A nanobody against the GIY-YIG domain of protein 019R

A lysine stands out at this site on the GIY-YIG domain of uncharacterized protein 019R from Invertebrate iridescent virus 6. It sits on a strand beside a tyrosine-bearing helix, with an asparagine-rich loop completing the surface. All structures and binding outcomes here are computational predictions rather than measurements.

Target sequence: KIGYIYAIENNLNDEVYIGSTLRTIEERFSEHKASARRRPTCTFHKFMSLHGIEHFKIIELKKIEVNSFFELQALEESYIRDYGSLNTI

Starting nanobody: QVQLVESGGGLVQPGGSLRLSCAASGSGGRLIDVGWYRQAPGEQRESVASMIGDSVTIYADSVKGRFTISRDNAKNTVALQMNSLKPEDTAVYYCHAIIRSSRRISHYWGQGTQVTVSS

In silico complex, binder last:
């Protein structure tokens, strides 16, 4: 399976959200934007909704072949620990 | 402003070894991920080895046990020790870094260094 680790940054401050997906990062970004518009229940989606989704953009950090989604999540956690500031706002 | 310069490529026989080095210059922020990619003719560029932060390493399955990534923070360099080289390792190898500076995450690439494994 091909997985992606991505970062979502914004032009307003230094906060970064880290995520992963087995789909394209553009498909995943569309889901984040839709959630922020309709049902901003988590901290990150509330942050996007409050500040305007147009201020955010997604960047690929890593494309990697993985044997399972759990393997991808473990790699994601390594990035979140050091760089995912919106994962812990 | 960040520049990555690779060295250490060349021609080597199967079973041989090479050590690639990448020197970073230019100041710009906090290093998120550093490593090595390679691209053979007609193929997509693929990750070979990378280091997240100071300690977590990731290797492509095809190089596990043969290649070792290492980093010297004092010299601001990253190296790839390549042992037991095979013809299928022939490619241009690129140093790659992801660097975060004020509100921006950017990818940086070196110019590439040719590694050729042939008898």
């Amino acid at each position: 399976k091909i997985g992606y680790i991505y970062a979502i940054e914004n032009n307003l401050n230094d906060e970064v959200y880290i995520g992963s997906t087995l789909r394209t990062i553009e498909e995943r970004f569309s889901e984040h934007k839709a959630s922020a518009r309709r049902r901003p229940t988590c901290t990150f989606h509330k942050f996007m909704s409050l500040h305007g989704i147009e201020h955010f953009k997604i960047i690929e950090l890593k494309k990697i072949e993985v044997n399972s989604f759990f393997e991808l999540q473990a790699l994601e956690e390594s990035y979140i620990r050091d760089y995912g500031s919106l994962n812990t706002i | 402003q960040v520049q990555l310069v690779e060295s250490g490529g060349g021609l080597v026989q199967p079973g041989g070894s090479l050590r690639l080095s990448c020197a970073a210059s230019g100041s710009g922020g906090r290093l998120i991920d550093v490593g090595w990619y390679r691209q053979a003719p007609g193929e997509q560029r693929e990750s070979v080895a990378s280091m997240i932060g100071d300690s977590v390493t990731i290797y492509a399955d095809s190089v596990k046990g043969r290649f070792t990534i290492s980093r010297d923070n004092a010299k601001n360099t990253v190296a790839l020790q390549m042992n037991s080289l095979k013809p299928e390792d022939t490619a241009v190898y690129y140093c790659h870094a992801i660097i975060r500076s004020s509100r921006r995450i950017s990818h940086y690439w070196g110019q590439g260094t040719q590694v050729t494994v042939s008898s």

Numbering is sequential along each chain, with no antibody scheme. The lysine is target K62, which initially forms a salt bridge with binder D33. CDR1 and CDR2 cover the target helix from L75 to Y83, while CDR3 lies along the strands and the N11 to D14 loop. Every mutation is in the binder, and each trial is compared with the current lead, at first the starting nanobody.

Trial 1. R100H replaces a CDR3 arginine that rests on target D14 and hydrogen bonds to its backbone. With this mutation, the binder is predicted to bind better, and it becomes the current lead. The histidine stays against D14 and also reaches target Y83, with packing and a hydrogen bond. A compact ring may fit here better than a long, flexible chain, although the Y83 contact does not persist in later models.

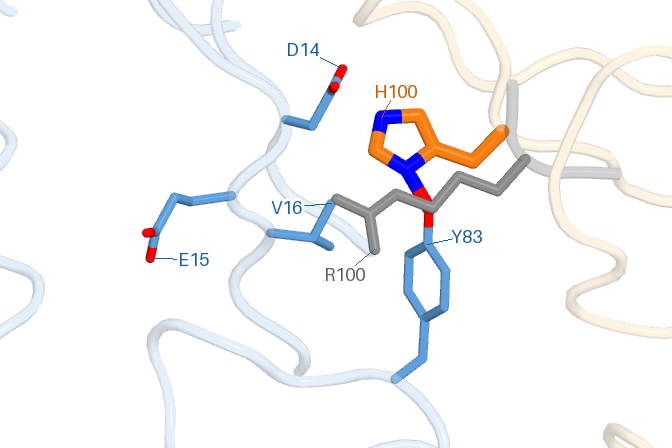
R100H near target D14 and Y83, with the old side chain gray, the new one orange and target residues blue. In every panel, a dashed line is a polar contact in that particular model; only those that persist from model to model count as bonds in the text.

Trial 2. R103F changes a CDR3 arginine that lies along target N11, L12 and N13 and hydrogen bonds to the backbone of that loop. The modelled complex shows improved binding, so F103 is carried forward. The phenylalanine gives up the hydrogen bonds but covers the loop from N11 through D14. Polar as this loop is, it appears to suit a broad, uncharged ring.

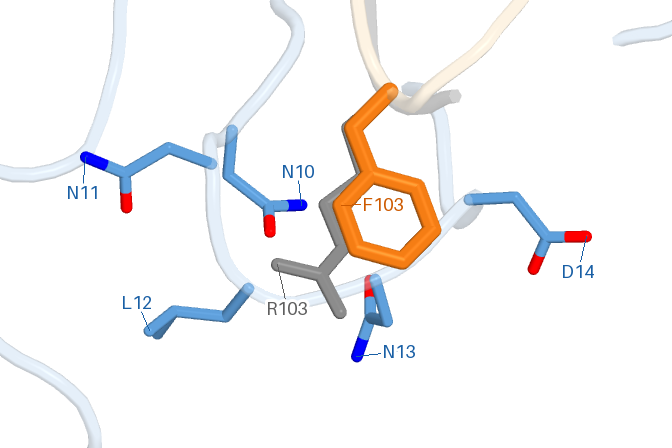
R103F beside the target loop from N10 to D14.

Trial 3. D33A, I52L, D54N and F103H come together. Binder D33 pairs with target K62 and hydrogen bonds to target Y79. In CDR2, I52 rests on target S78 and Y79 while D54 has no stable partner, and F103 in CDR3 covers the loop. The complex is predicted to be less stable, and the set is dropped. L52 keeps its helix contacts and H103 adds hydrogen bonds, but A33 loses both partners. The missing salt bridge is a plausible cause, though it is not tested alone.

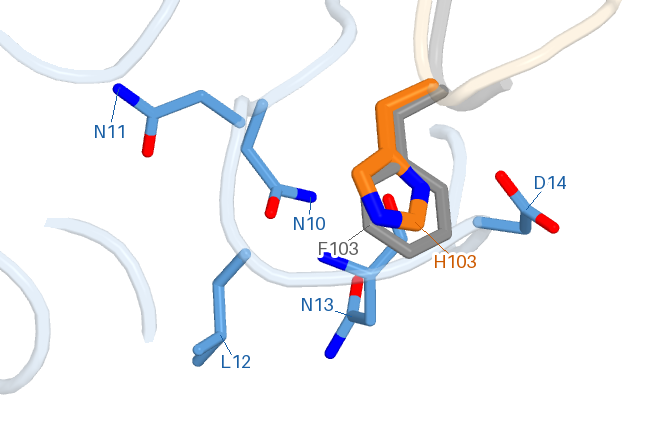
F103H beside target N10 to D14.

Trial 4. S55T adds a methyl group to a CDR2 serine with no lasting target contact. Predicted affinity shows no real departure from the current lead, which keeps S55. The threonine only grazes target R81, probably too lightly to matter.

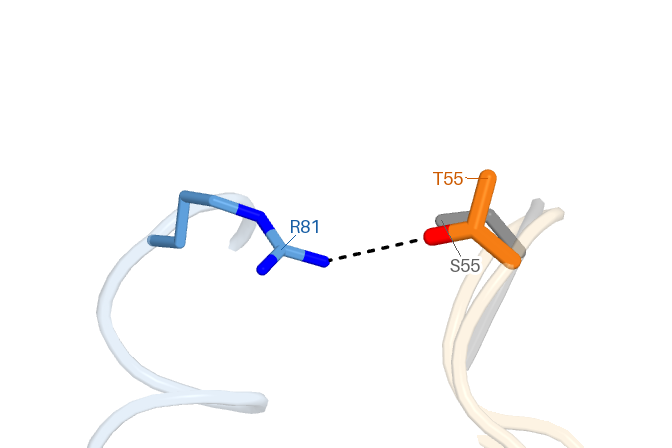
S55T near target R81.

Trial 5. I52L, D54N and S55I in CDR2 accompany I105P in CDR3. Binder I52 lies on the helix, D54 and S55 are free, and I105 contacts target V16, I59 and E9, with a backbone hydrogen bond to E9. This variant is expected to bind far worse and is discarded. It has no reliable modelled pose. Proline lacks an amide hydrogen and restricts the backbone, so it may disrupt the pairing with E9, but the other mutations could contribute.

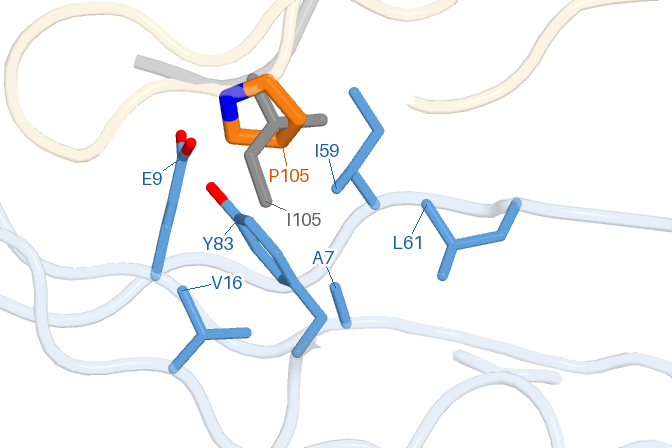
I105P overlaid on the current lead's pose, near target E9, V16 and I59.

Trial 6. I32F, I52A, I98M and H100V span all three CDRs. Binder I32 sits on target Y79 and Y83, I52 on target S78 and Y79, I98 on target L61, and H100 on target D14. The computed complex shows greatly impaired binding, and none is kept. The pose shifts: F32 spreads along the helix, A52 hardly reaches it, and M98 and V100 move to target Y79 and Y83, respectively. Redistributing bulk over the helix may spoil the original fit.

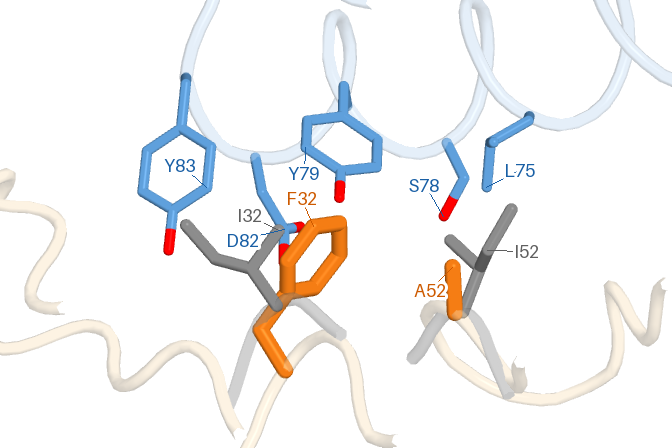
I32F and I52A near target S78, Y79, D82 and Y83, with the old binder overlaid on the new pose.

Trial 7. V56T puts a hydroxyl on a CDR2 valine that touches target S78. The complex is expected to be about equally stable, and the current lead stands. The similarly shaped threonine keeps that contact and hydrogen bonds to target R81. The new bond may merely replace one with water.

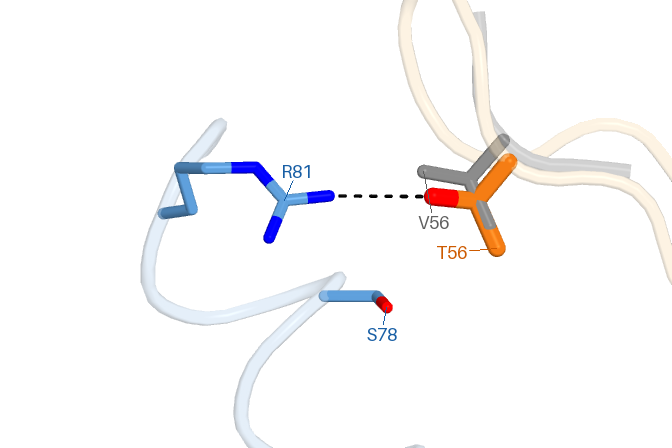
V56T beside target S78 and R81.

Trial 8. D33E, V56T, I58V and S102N are combined. Binder D33 engages target K62 and Y79, V56 touches target S78, I58 rests on target L75, and S102 in CDR3 has no regular partner. Predicted affinity improves on the current lead, and all four are carried forward. E33 keeps the aspartate's contacts, T56 bonds to target R81, V58 nearly withdraws from L75, and N102 stays free. Elsewhere, binder S47 gains a hydrogen bond to target K62, and binder H107 settles on target L61. The longer acid may seat the binder better, but no single mutation can be credited, and V56T alone was neutral.

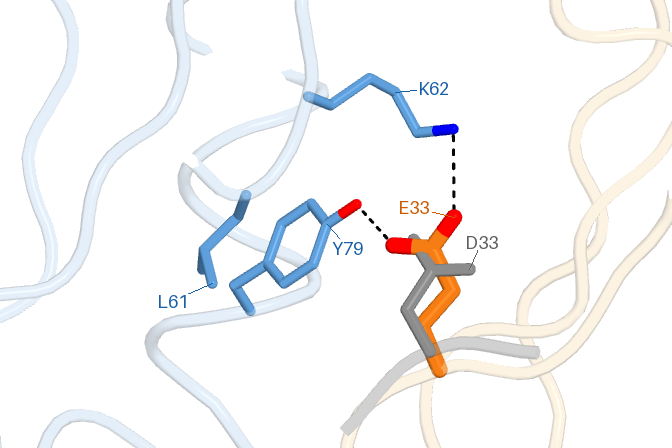
D33E with target L61, K62 and Y79.

Trial 9. I32S, V58M, F103L and I105T alter the binder residues that lie on the target's two helix tyrosines, near its L75, over its loop and against its V16 and I59, respectively. Given these mutations, the binder is predicted to bind far worse, so they are dropped. No dependable pose emerges. Making two well-packed isoleucines small and polar while removing the ring probably costs too much nonpolar contact, though the effects cannot be separated.

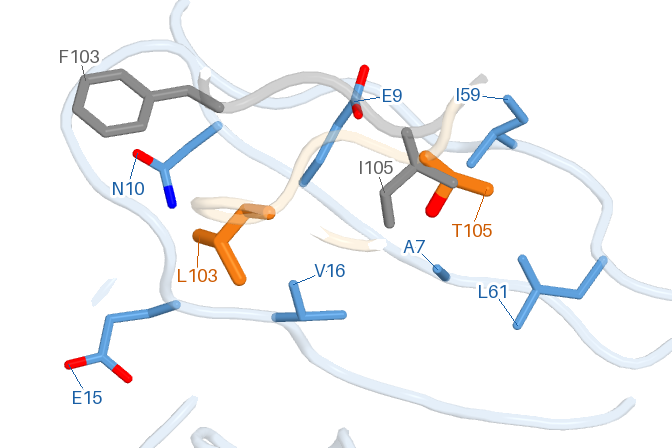
F103L and I105T overlaid on the current lead's pose, near target E9, N10, V16 and I59.

Trial 10. I32Y, G53K, H100R and R104Y are made together. Binder I32 contacts target Y79 and Y83, G53 in CDR2 has a backbone hydrogen bond to Y83, H100 rests on target D14, and R104 skims target E9. The modelled complex shows severely impaired binding, and the current lead is retained. Y32 loses target Y79, K53 leans on target D82, R100 bonds to the loop backbone, and Y104 makes only glancing contact. Binder I52 and I105 also lose target S78 and V16, respectively. Crowding at the helix may contribute, as may undoing the gain of trial 1.

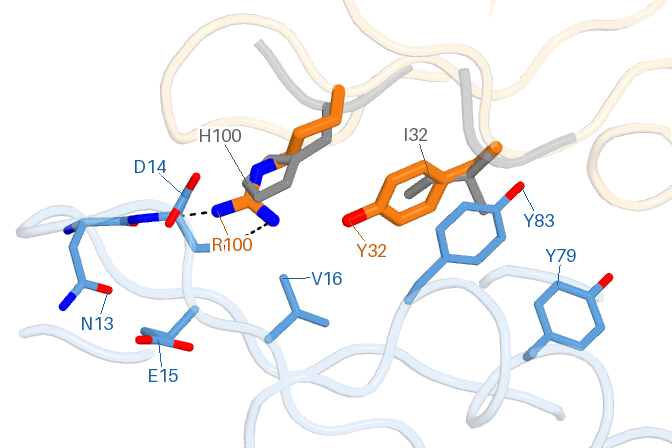
H100R and I32Y near target N13, D14, Y79 and Y83.

Trial 11. D54K reverses the charge of a CDR2 residue that now just brushes target D82. The complex is predicted to be about as stable as before, and D54 stays. K54 makes a backbone hydrogen bond to D82 but no salt bridge, suggesting that its charge goes unused.

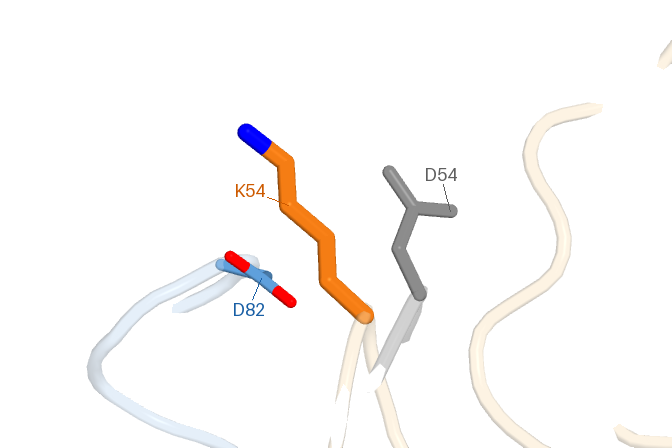
D54K near target D82.

Trial 12. H107K replaces a CDR3 histidine that lies on target I59 and L61 and hydrogen bonds to the backbone of target E60. Predicted affinity declines from the current lead, so H107 remains. The lysine keeps I59 and the hydrogen bond but loses L61, and binder I105 slips off target V16. A flat ring probably covers this nonpolar patch better than a slender, charged chain.

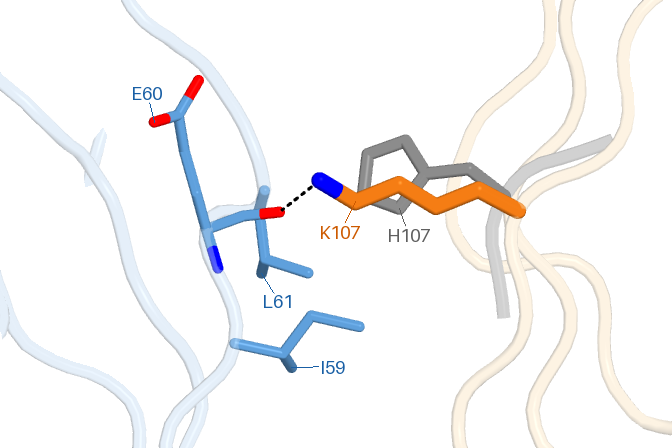
H107K against target I59, E60 and L61.

Trial 13. S106R enlarges a CDR3 serine that has no consistent target contact. The binder is expected to bind no differently, and the mutation is not kept. The arginine finds no partner either, presumably because it faces solvent. A new salt bridge between binder R104 and target E9 brings no evident gain.

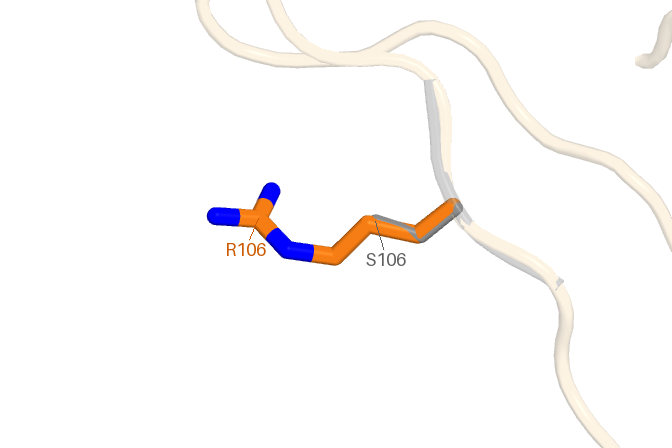
S106R, with no target residue close enough to draw.

Trial 14. S101A removes the hydroxyl from another CDR3 serine without a stable partner. The modelled complex shows essentially unchanged binding, and S101 stays. Alanine also remains clear of the target, so the hydroxyl seems dispensable.

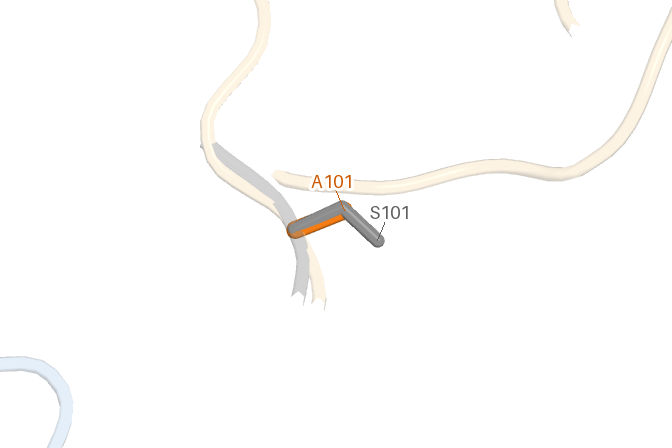
S101A, with no target residue within drawing range.

Trial 15. I52K puts a charge on the CDR2 residue resting on target S78 and Y79. The complex is computed to be less stable, and I52 is retained. The lysine keeps both contacts, hydrogen bonds to S78 and forms a salt bridge with target D82, but also approaches the positive target R81. Binder E33 and T56 lose packing on the helix. Repulsion and the cost of partly burying a charge may outweigh the new bonds.

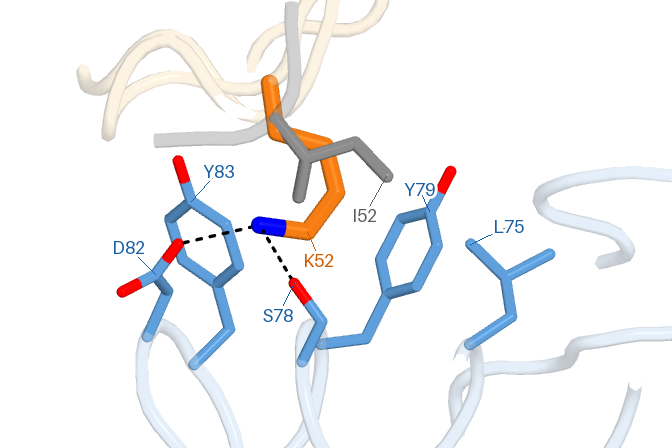
I52K among target L75, S78, Y79, D82 and Y83.

Trial 16. F103Y adds a hydroxyl to the ring covering target N11 to D14. Predicted affinity is level with the current lead, which keeps F103. Tyrosine covers the same residues, consistent with the ring supplying the useful contact.

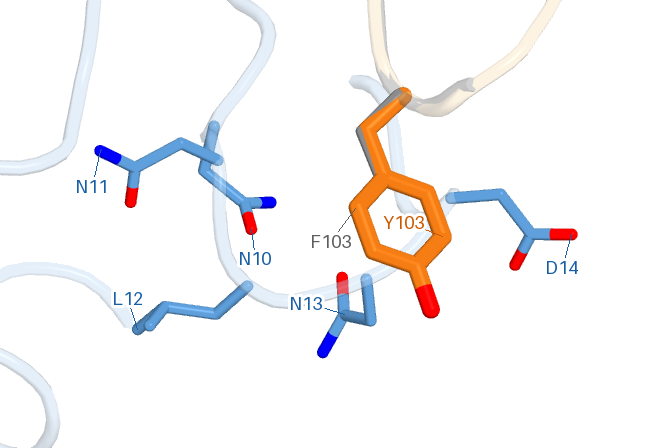
F103Y along target N10 to D14.

Trial 17. D54T removes the charge from the aspartate at the edge of target D82. The binder is predicted to bind much as before, and the current lead is unchanged. Like K54, T54 bonds to D82 through its backbone, so the side chain appears to matter little.

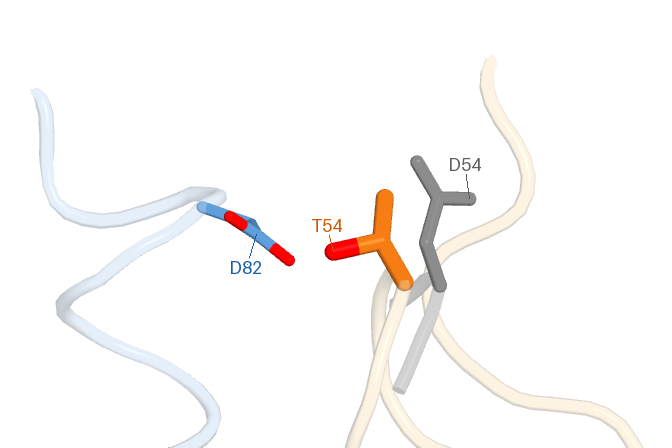
D54T beside target D82.

Trial 18. G53N gives a side chain to the glycine whose backbone hydrogen bonds to target Y83. The complex shows about the same predicted binding, and G53 stays. The asparagine trades that bond for others to target R81, D82 and the S78 backbone. These may only offset the lost bond and displaced water.

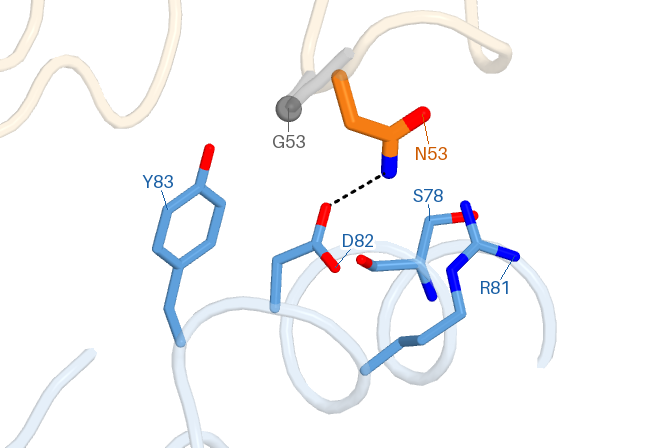
G53N near target S78, R81, D82 and Y83.

Trial 19. I52L and G53L alter binder residues that contact the target helix, while I105Y and H107Y alter those against target E9, V16 and I59 to L61. The complex is expected to be far less stable, and the set is rejected. No trustworthy pose is found, leaving no contacts to explain the loss. Added bulk against the strands may obstruct the fit, but this is not isolated.

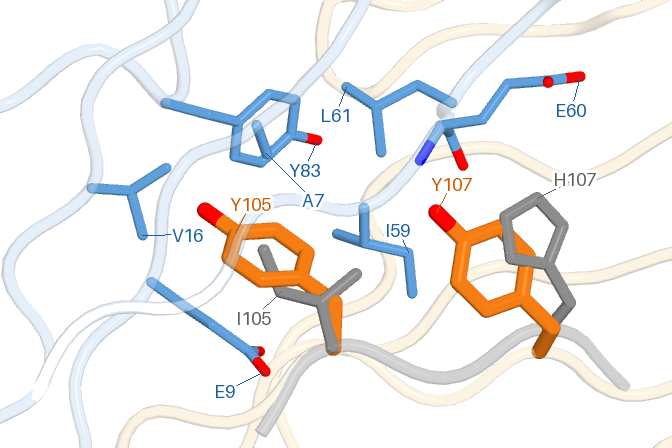
I105Y and H107Y overlaid on the current lead's pose, near target E9, V16, I59, E60 and L61.

The best design is the one from trial 8, carrying D33E, V56T, I58V, R100H, S102N and R103F. It is predicted to bind far better than the starting nanobody, with a confidently modelled interface.

Final nanobody: QVQLVESGGGLVQPGGSLRLSCAASGSGGRLIEVGWYRQAPGEQRESVASMIGDSTTVYADSVKGRFTISRDNAKNTVALQMNSLKPEDTAVYYCHAIIHSNFRISHYWGQGTQVTVSS

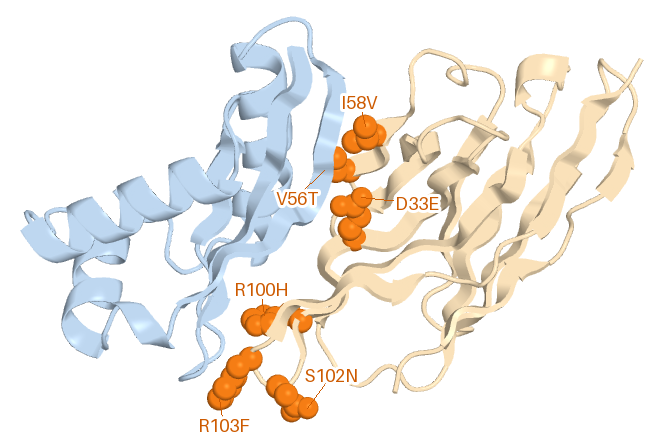
The whole final complex, with the target pale blue, the binder pale orange and side chains that differ from the start as orange spheres.

The predictions favor a binder that answers target K62 with an acid at position 33, supported by serines at 47 and 50. On the helix, they favor medium-sized nonpolar side chains: binder I32 on target Y79 and Y83, and binder I52 on target S78 and Y79. On the strands, the preferred model places binder I98 on target L61, binder I105 on target V16 and I59 with its backbone bonded to E9, and binder H107 across target I59 and L61. At the loop, rings are favored over arginine, with histidine at binder position 100 and phenylalanine or tyrosine at 103.

Binder positions 53 to 56, 101 and 106 tolerate the single mutations tried, and extra hydrogen bonds there bring no predicted gain. The predictions argue against lysine at 52 or 107. They also discourage removing the acid at 33 or replacing I32 or I105, although that evidence comes only from combined mutations.